Biochemist: How does a nanobody grip a patch of β-strands and loops where aromatic rings lie among charged side chains and backbone groups that water would otherwise satisfy? Our target is pyrimidine/purine nucleoside phosphorylase from Bacteroidota.

Target sequence: MSTTNNESPVAHNSYFDGTVQSLALATDKGKATVGVMKPGKYTFGTAAPEEMIVVAGELNVKLPGEDWAVYYAHQPFSIAANQSFDVSCDNDVAYICYYG

Starting nanobody: QVQLQESGGGLVQAGGSLRLSCAASGRTSSINYEGWYRQAPGKEREFVATIYWSGSTLYADSVKGRFTISRDNAKNTVYLQMNSLKPEDTAVYYCAAAETDDPHGALHEEGYDYWGQGTQVTVSS

Modelled complex:
């Protein structure tokens, strides 16, 4: 169940039974979320173009029309709006996602 | 608090069309995306379509090209236009809405905060 309070100083999101959680922030580069995911497989949707950067851990990513690839800490990837993509990890992963 | 009310379900022959409506009331300005899910007898509820505040949309593969989700902000209403209906589209259709501005969970039930009561769609062969 998603939980959020956009009136809070820091919006918090939790889904996949709490195994993926994120916090929202404003940056010089626009809106972003910083997230943590526990080991598992997840499918994410997009509303706007995104750049996602792994901050800690190793993330397996399947982008639309591509094969699975591994992204390590500090490696980015981009996704267009109106897409879904799959991710998986064997250990905890932290990431930052920039929107727009 | 947001309340969602679906309408427009019914019985239709295969190949036909229906338009579902989801009227939202209450604190609707807090909604960031809305979607449709469906549940056939004996099956888990499954994703059908989502529309984000931005106008961006997502569809399940099984409905792409046949269903269109749209939003009328003046009426706080989301529509699901269902064309070329098949017997396998028979299900209770649920409208759902989310306050989160993180789009990543929109293909999963956990990504939504509010749910309607459902409207039955039955497609006869």
């Amino acid at each position: 169940m998603s939980t959020t309070n956009n009136e809070s100083p820091v919006a918090h999101n939790s889904y996949f039974d709490g195994t993926v959680q994120s916090l929202a922030l404003a940056t010089d580069k626009g809106k972003a979320t910083v997230g943590v995911m526990k080991p598992g497989k997840y499918t994410f949707g997009t509303a706007a173009p995104e750049e996602m950067i792994v901050v800690a851990g190793e993330l397996n990513v399947k982008l639309p029309g591509e094969d699975w690839a591994v992204y390590y800490a500090h490696q980015p990837f981009s996704i267009a709006a109106n897409q879904s993509f799959d991710v998986s990890c064997d250990n905890d992963v932290a990431y930052i996602c920039y929107y727009g | 608090q947001v309340q969602l009310q679906e309408s427009g379900g019914g019985l239709v022959q295969a190949g036909g069309s229906l338009r579902l409506s989801c009227a939202a009331s209450g604190r609707t300005s807090s909604i960031n995306y809305e979607g449709w899910y469906r549940q056939a007898p004996g099956k888990e509820r499954e994703f059908v379509a989502t529309i984000y505040w931005s106008g961006s949309t997502l569809y399940a593969d099984s409905v792409k090209g046949r269903f269109t989700i749209s939003r009328d902000n003046a009426k706080n209403t989301v529509y699901l236009q269902m064309n070329s209906l098949k017997p396998e589209d028979t299900a209770v259709y649920y409208c759902a809405a989310a306050e989160t501005d993180d789009p990543h969970g929109a293909l999963h039930e956990e990504g939504y905060d509010y749910w309607g009561q459902g409207t039955q769609v039955t497609v006869s062969s």

Structural biologist: It has to fit the surface and replace the hydrogen bonds of the water it displaces. All the structures and binding outcomes here are computed, not measured. Numbering runs sequentially along each chain, with no antibody scheme, and substitutions are always in the binder.

Biochemist: What does E to D at position 110, in CDR3, do?

Structural biologist: Predicted binding is stronger. Glutamate lies against target M1, Y15 and F16, pairs its backbone with S2 and sits near negatively charged D17. Aspartate keeps the Y15 contact and hydrogen-bonds to the backbone of F16 and D17. Binder T100 and D102 also gain bonds to target Y15, so the shorter side chain may seat the loop better. This becomes the working design.

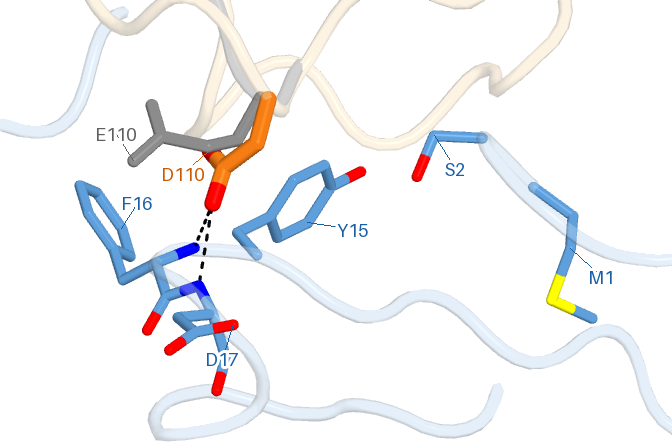
E to D at position 110, with the old side chain gray, the new one orange and target residues, including Y15, F16 and D17, blue. Throughout, dashed lines are the polar contacts of just the one model drawn; the description keeps to bonds found in a majority of the models.

Biochemist: And L to Q at position 58, in CDR2?

Structural biologist: That gives much weaker predicted binding. Leucine rests against target G45, N82 and Q83. Glutamine touches N82 and bonds to the Q83 backbone, but binder S54 and S56 lose their hold on target A47. One new polar bond apparently cannot repay that, so leucine stays.

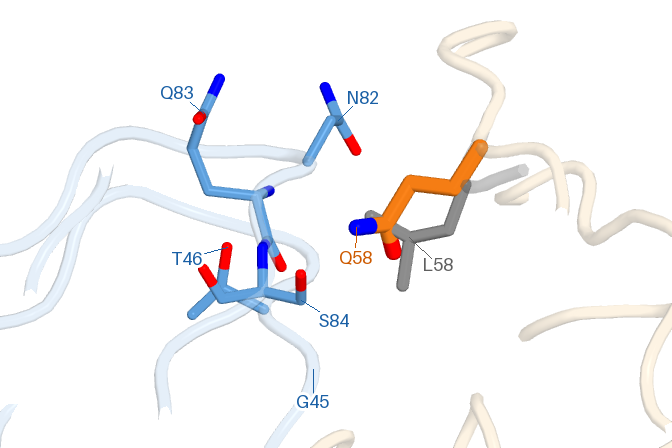
L to Q at position 58, beside target G45, N82 and Q83.

Biochemist: What about E to Y at position 99 with D to E at position 101, both in CDR3?

Structural biologist: Predicted binding weakens, and neither is kept. Position 99 has no stable target contact either way. Binder D101 forms a salt bridge and a backbone hydrogen bond with target K31, whereas glutamate only grazes N13 and A24. Losing K31 is a plausible cause, though the substitutions are not separated.

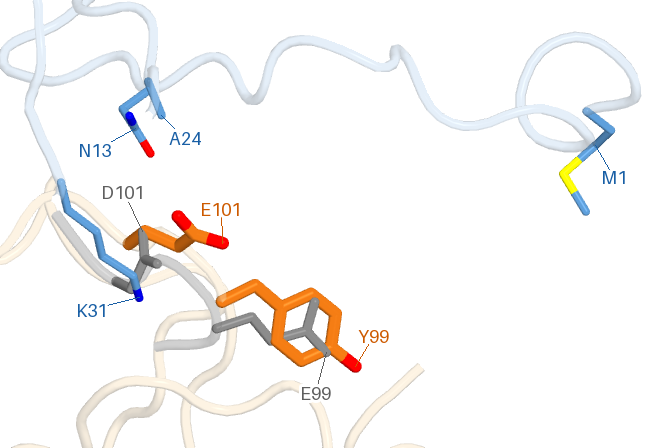
E to Y at position 99 and D to E at position 101, with target N13, A24 and K31.

Biochemist: How does H to L at position 108, in CDR3, fare?

Structural biologist: Far weaker binding is predicted, so histidine stays. It lies against target F16 and hydrogen-bonds to the T43 backbone, a bond leucine's side chain cannot make. The leucine design has no reliable placement on the target, so its contacts cannot be read.

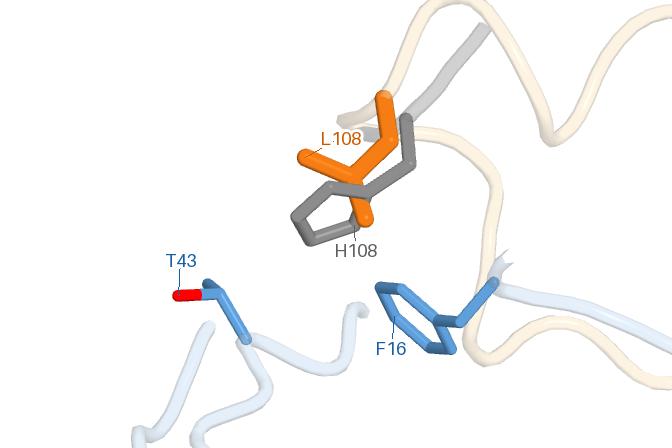
H to L at position 108, with target F16 and T43.

Biochemist: What happens with S to G at position 56, in CDR2?

Structural biologist: Predicted binding strengthens, and glycine joins the working design. Serine hydrogen-bonds to target N82 and the A47 backbone, while glycine merely brushes N82. Binder T57 also loses its bond to N82. These losses don't explain the gain; perhaps glycine's backbone freedom suits the loop.

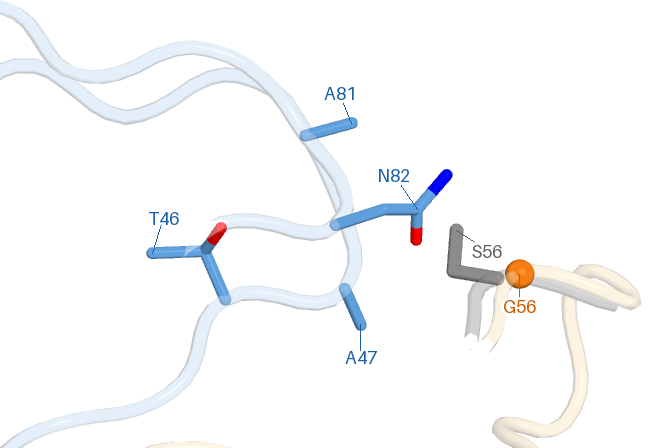
S to G at position 56, near target A47 and N82.

Biochemist: And D to E at position 110, on this background?

Structural biologist: It weakens predicted binding, so aspartate remains. Both acids now bond to the backbone of target F16 and D17, and both sit near D17's charge. Packing shifts from target Y15 to F16 and D17, suggesting that the extra methylene spoils the fit.

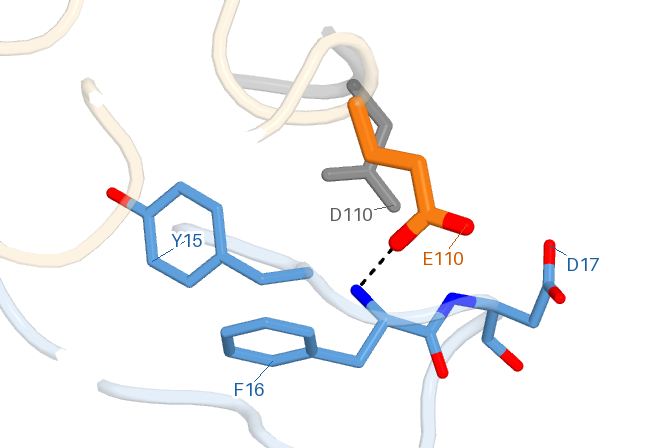
D to E at position 110, beside target Y15, F16 and D17.

Biochemist: What of Y to V at position 114, at the end of CDR3?

Structural biologist: Predicted binding is weaker, and tyrosine stays. Neither residue touches the target consistently, so the contacts offer no explanation. The ring might support the nanobody's own loop.

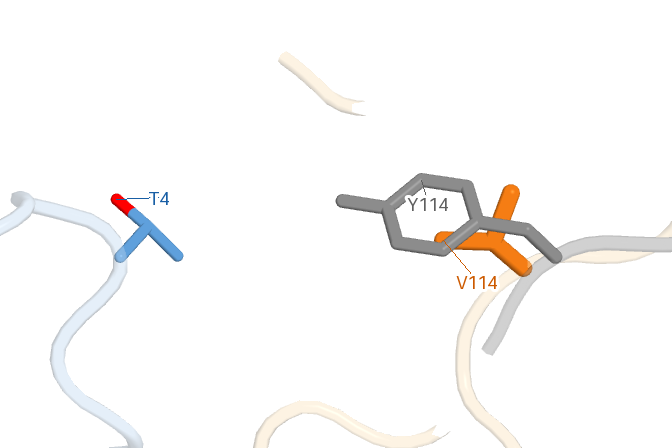
Y to V at position 114, with target T4.

Biochemist: Suppose we take H to R at position 108?

Structural biologist: Binding is predicted to weaken, so arginine is dropped. It keeps histidine's contact with target F16 and adds a salt bridge to D17. The contacts alone don't explain this, but an exposed ion pair may not repay immobilizing a long, well-hydrated side chain.

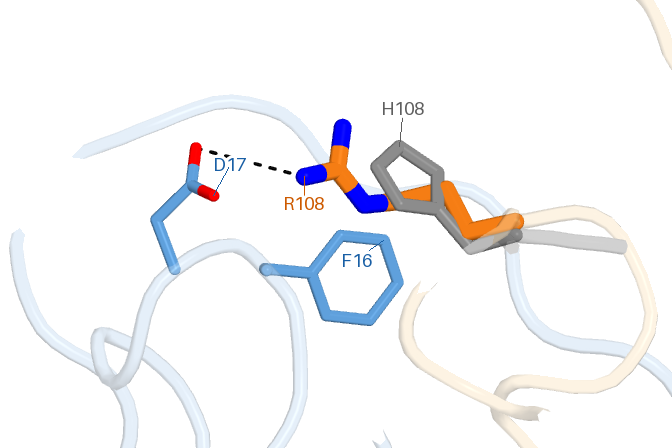
H to R at position 108, beside target F16 and D17.

Biochemist: How about Y to W at position 52, in CDR2?

Structural biologist: Stronger predicted binding puts tryptophan in the working design. Tyrosine rests on target T46 and A47. Tryptophan preserves that packing and adds hydrogen bonds to the T46 backbone and N82, while binder P103 gains contact with target G45. The larger ring probably fits this polar edge more fully.

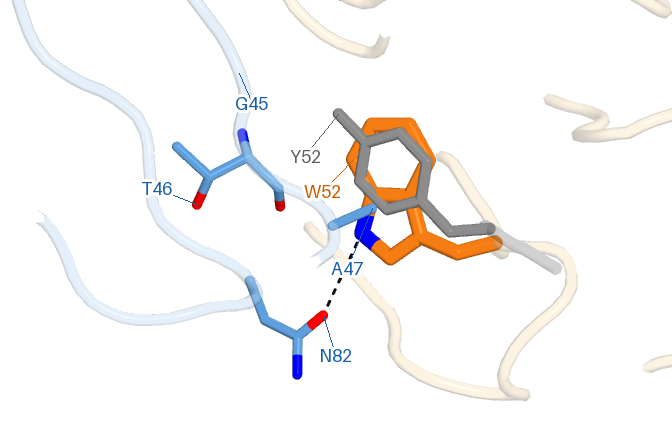
Y to W at position 52, with target G45, T46, A47 and N82.

Biochemist: And H to R at position 104, in CDR3?

Structural biologist: Predicted binding comes out weaker. Histidine nestles among target F44, E50, C97 and Y99, bonding to E50 and the G45 backbone. Arginine makes a salt bridge with E50 but loses C97, and neighbouring binder P103 comes away from target G45, T46 and A47. Arginine seems too long for this recess, so histidine stays.

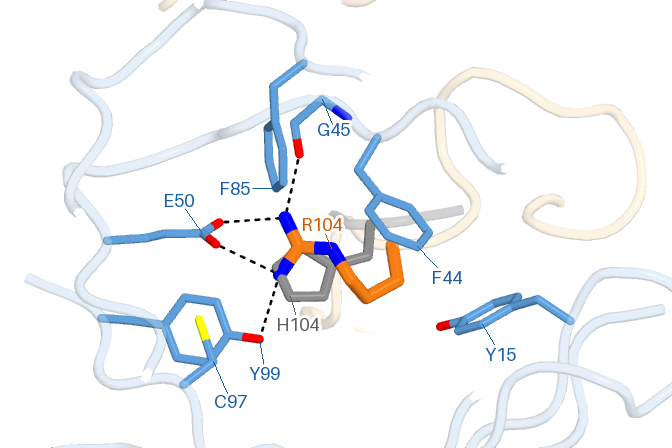
H to R at position 104, among target F44, E50, C97 and Y99.

Biochemist: What about two CDR3 substitutions, D to Y at position 102 and D to F at position 110?

Structural biologist: Together they make predicted binding far weaker, and both are discarded. Binder D102 hydrogen-bonds to target N13 and S22, and binder D110 to the backbone of target F16 and D17. With the rings, no dependable bound arrangement emerges. Bulk may be unwelcome at these polar spots, but neither substitution can be blamed alone.

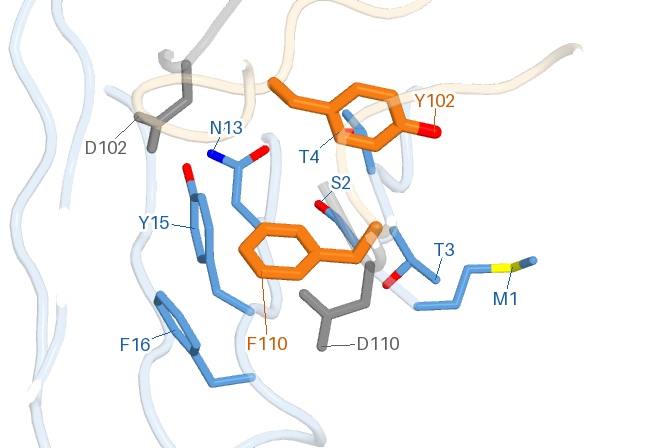
D to Y at position 102 and D to F at position 110, with target N13, Y15 and F16.

Biochemist: And E to H at position 99 with D to L at position 110?

Structural biologist: Much weaker binding is predicted, so the working design stands. Position 99 still makes no lasting contact. Leucine lies against target F16 and D17, with a backbone bond to F16, but loses aspartate's Y15 packing and D17 bond. That points toward position 110 without isolating it.

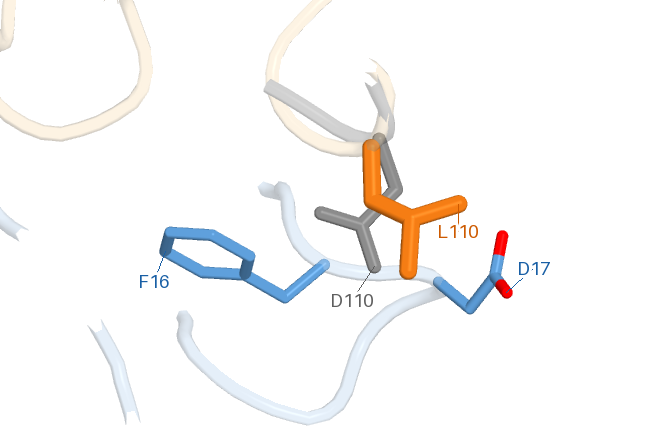
D to L at position 110 near target F16 and D17, with the old binder overlaid on the new pose.

Biochemist: What does E to L at position 99 do alone?

Structural biologist: Predicted binding is essentially unchanged. Neither side chain engages the target steadily, so this charge appears dispensable. The working design keeps glutamate.

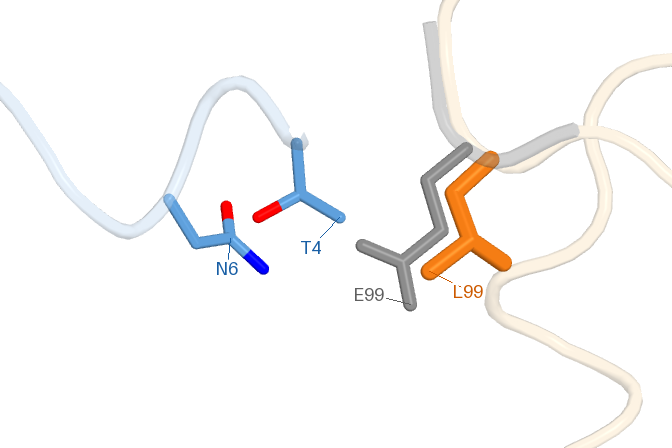
E to L at position 99, with target T4 and N6.

Biochemist: How about W to Y at position 52 with P to F at position 103, in CDR3?

Structural biologist: The pair greatly weakens predicted binding and is dropped. Tyrosine retains only target A47, losing tryptophan's hydrogen bonds. Phenylalanine keeps proline's contacts with target G45, T46 and A47 but loses Y99. Tyrosine is already the less favored residue at 52, and losing proline's rigidity may add to the cost.

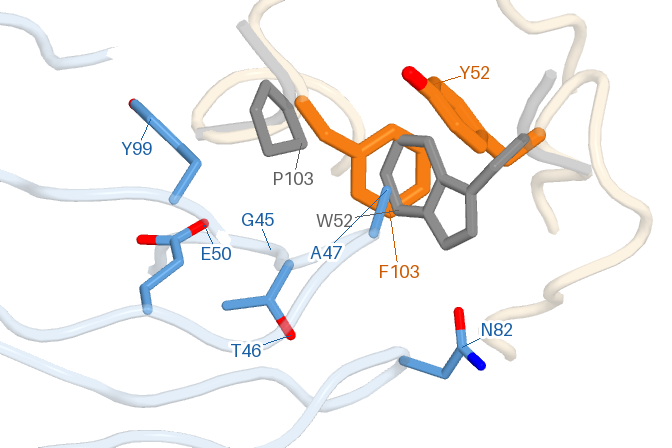
W to Y at position 52 and P to F at position 103, with target T46, A47, N82 and Y99.

Biochemist: And G to H at position 105 with L to F at position 107, both in CDR3?

Structural biologist: Predicted binding is far weaker, so neither carries forward. The original residues only skim the target. Histidine now presses against target Y15, F16, V20 and F44, and phenylalanine against T43. However, binder W52 loses its bond to target T46, and binder D102 its bond to target Y15. The added bulk may displace established contacts.

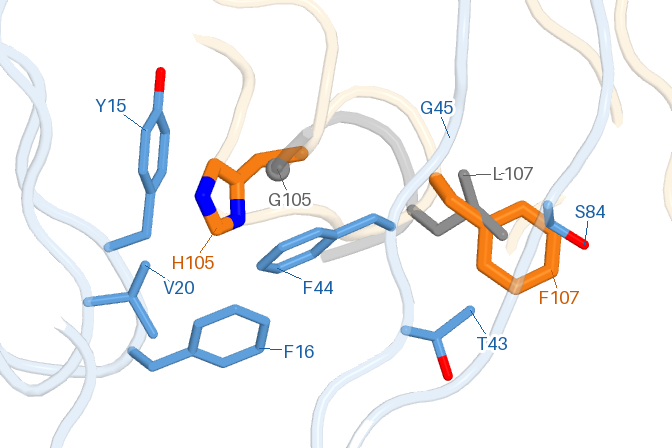
G to H at position 105 and L to F at position 107, with target Y15, F16, T43 and F44.

Biochemist: What about N to R at position 32, in CDR1, with H to D at position 108?

Structural biologist: Binding is predicted to be stronger, and both enter the working design. Position 32 has no persistent target contact before or after. Aspartate keeps histidine's packing against target F16 and gains a bond to its backbone, while binder D110 loses its own. A carboxylate suits a backbone NH, but the credit cannot be divided between the substitutions.

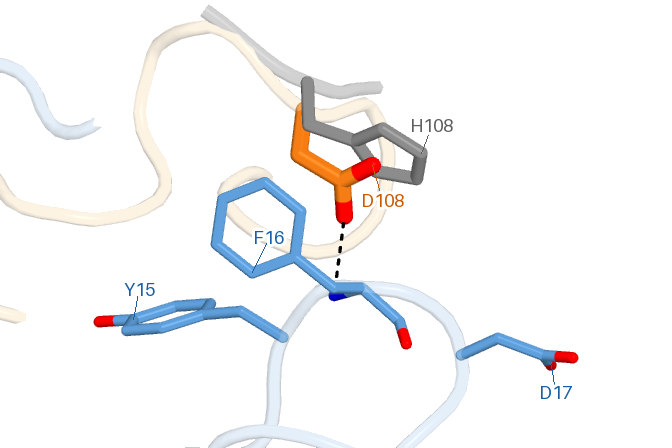
H to D at position 108, beside target Y15, F16 and D17.

Biochemist: What follows from H to V at position 104 with D to V at position 108?

Structural biologist: Much weaker predicted binding, so both are rejected. Binder V104 touches target Y15 and F44 but lacks histidine's bonds to G45 and E50. Binder V108 touches target F16 without the backbone bond, and binder W52 loses its hydrogen bonds too. Nonpolar contact seems a poor replacement for this network.

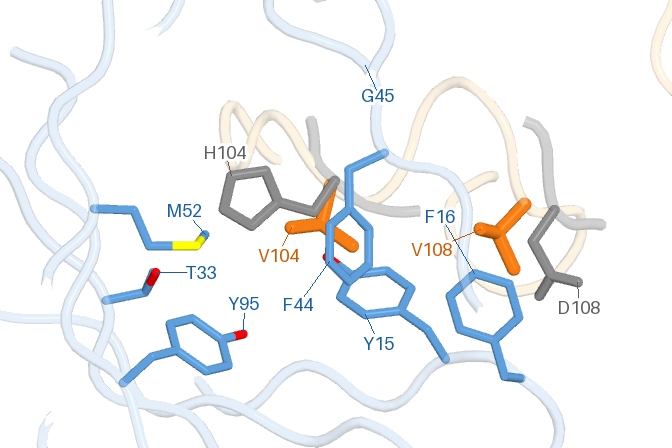
H to V at position 104 and D to V at position 108, with target Y15, F16, F44 and G45.

Biochemist: And D to N at position 102?

Structural biologist: Predicted binding becomes far weaker, and aspartate stays. It contacts target N13 and Y15 and hydrogen-bonds to S22, whereas asparagine holds only Y15. Binder W52 also loses its hydrogen bonds. The two side chains are similar in size, so the charge or the second acceptor oxygen probably matters.

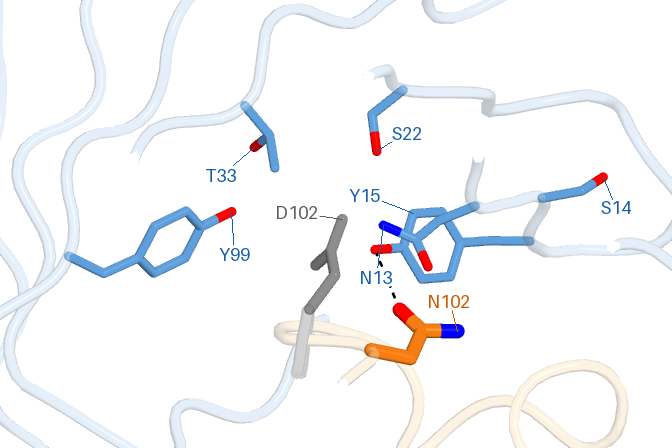
D to N at position 102, near target N13, Y15 and S22.

Biochemist: Which design is best overall?

Structural biologist: The working design carrying R32, W52, G56, D108 and D110. Its predicted binding is far stronger than the starting nanobody's, and its interface is modelled with confidence.

Final sequence: QVQLQESGGGLVQAGGSLRLSCAASGRTSSIRYEGWYRQAPGKEREFVATIWWSGGTLYADSVKGRFTISRDNAKNTVYLQMNSLKPEDTAVYYCAAAETDDPHGALDEDGYDYWGQGTQVTVSS

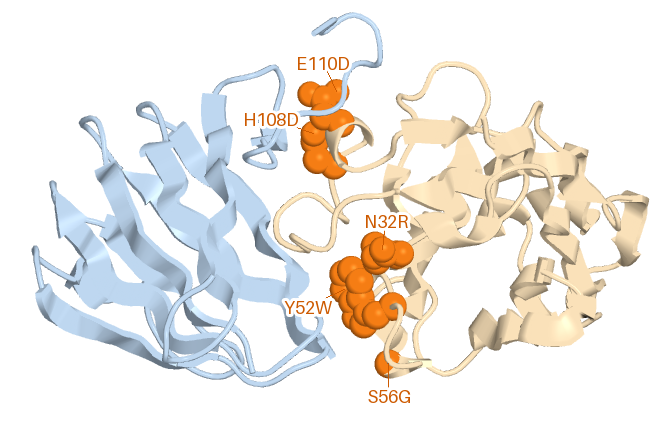
The final complex, with the target pale blue, the binder pale orange and side chains that differ from the start as orange spheres.

Biochemist: So what does this target want from a binder?

Structural biologist: The predictions favor compact, precisely placed polar side chains in CDR3. Binder D101 pairs with target K31, binder D102 meets target N13, Y15 and S22, and aspartates at 108 and 110 engage the backbone of target F16 and D17. Proline at 103 covers target G45 to A47, while histidine at 104 combines aromatic packing with a bond to target E50. In CDR2, they favor tryptophan at 52 against target T46 and A47, glycine at 56 and leucine at 58.

They disfavor lengthening or neutralizing the aspartates, replacing hydrogen-bonding residues with hydrophobic ones, and enlarging 105 and 107 together, though several of those lessons rest on paired substitutions. Arginine at 104 or 108 is also best avoided: even with a new salt bridge, predicted binding is weaker.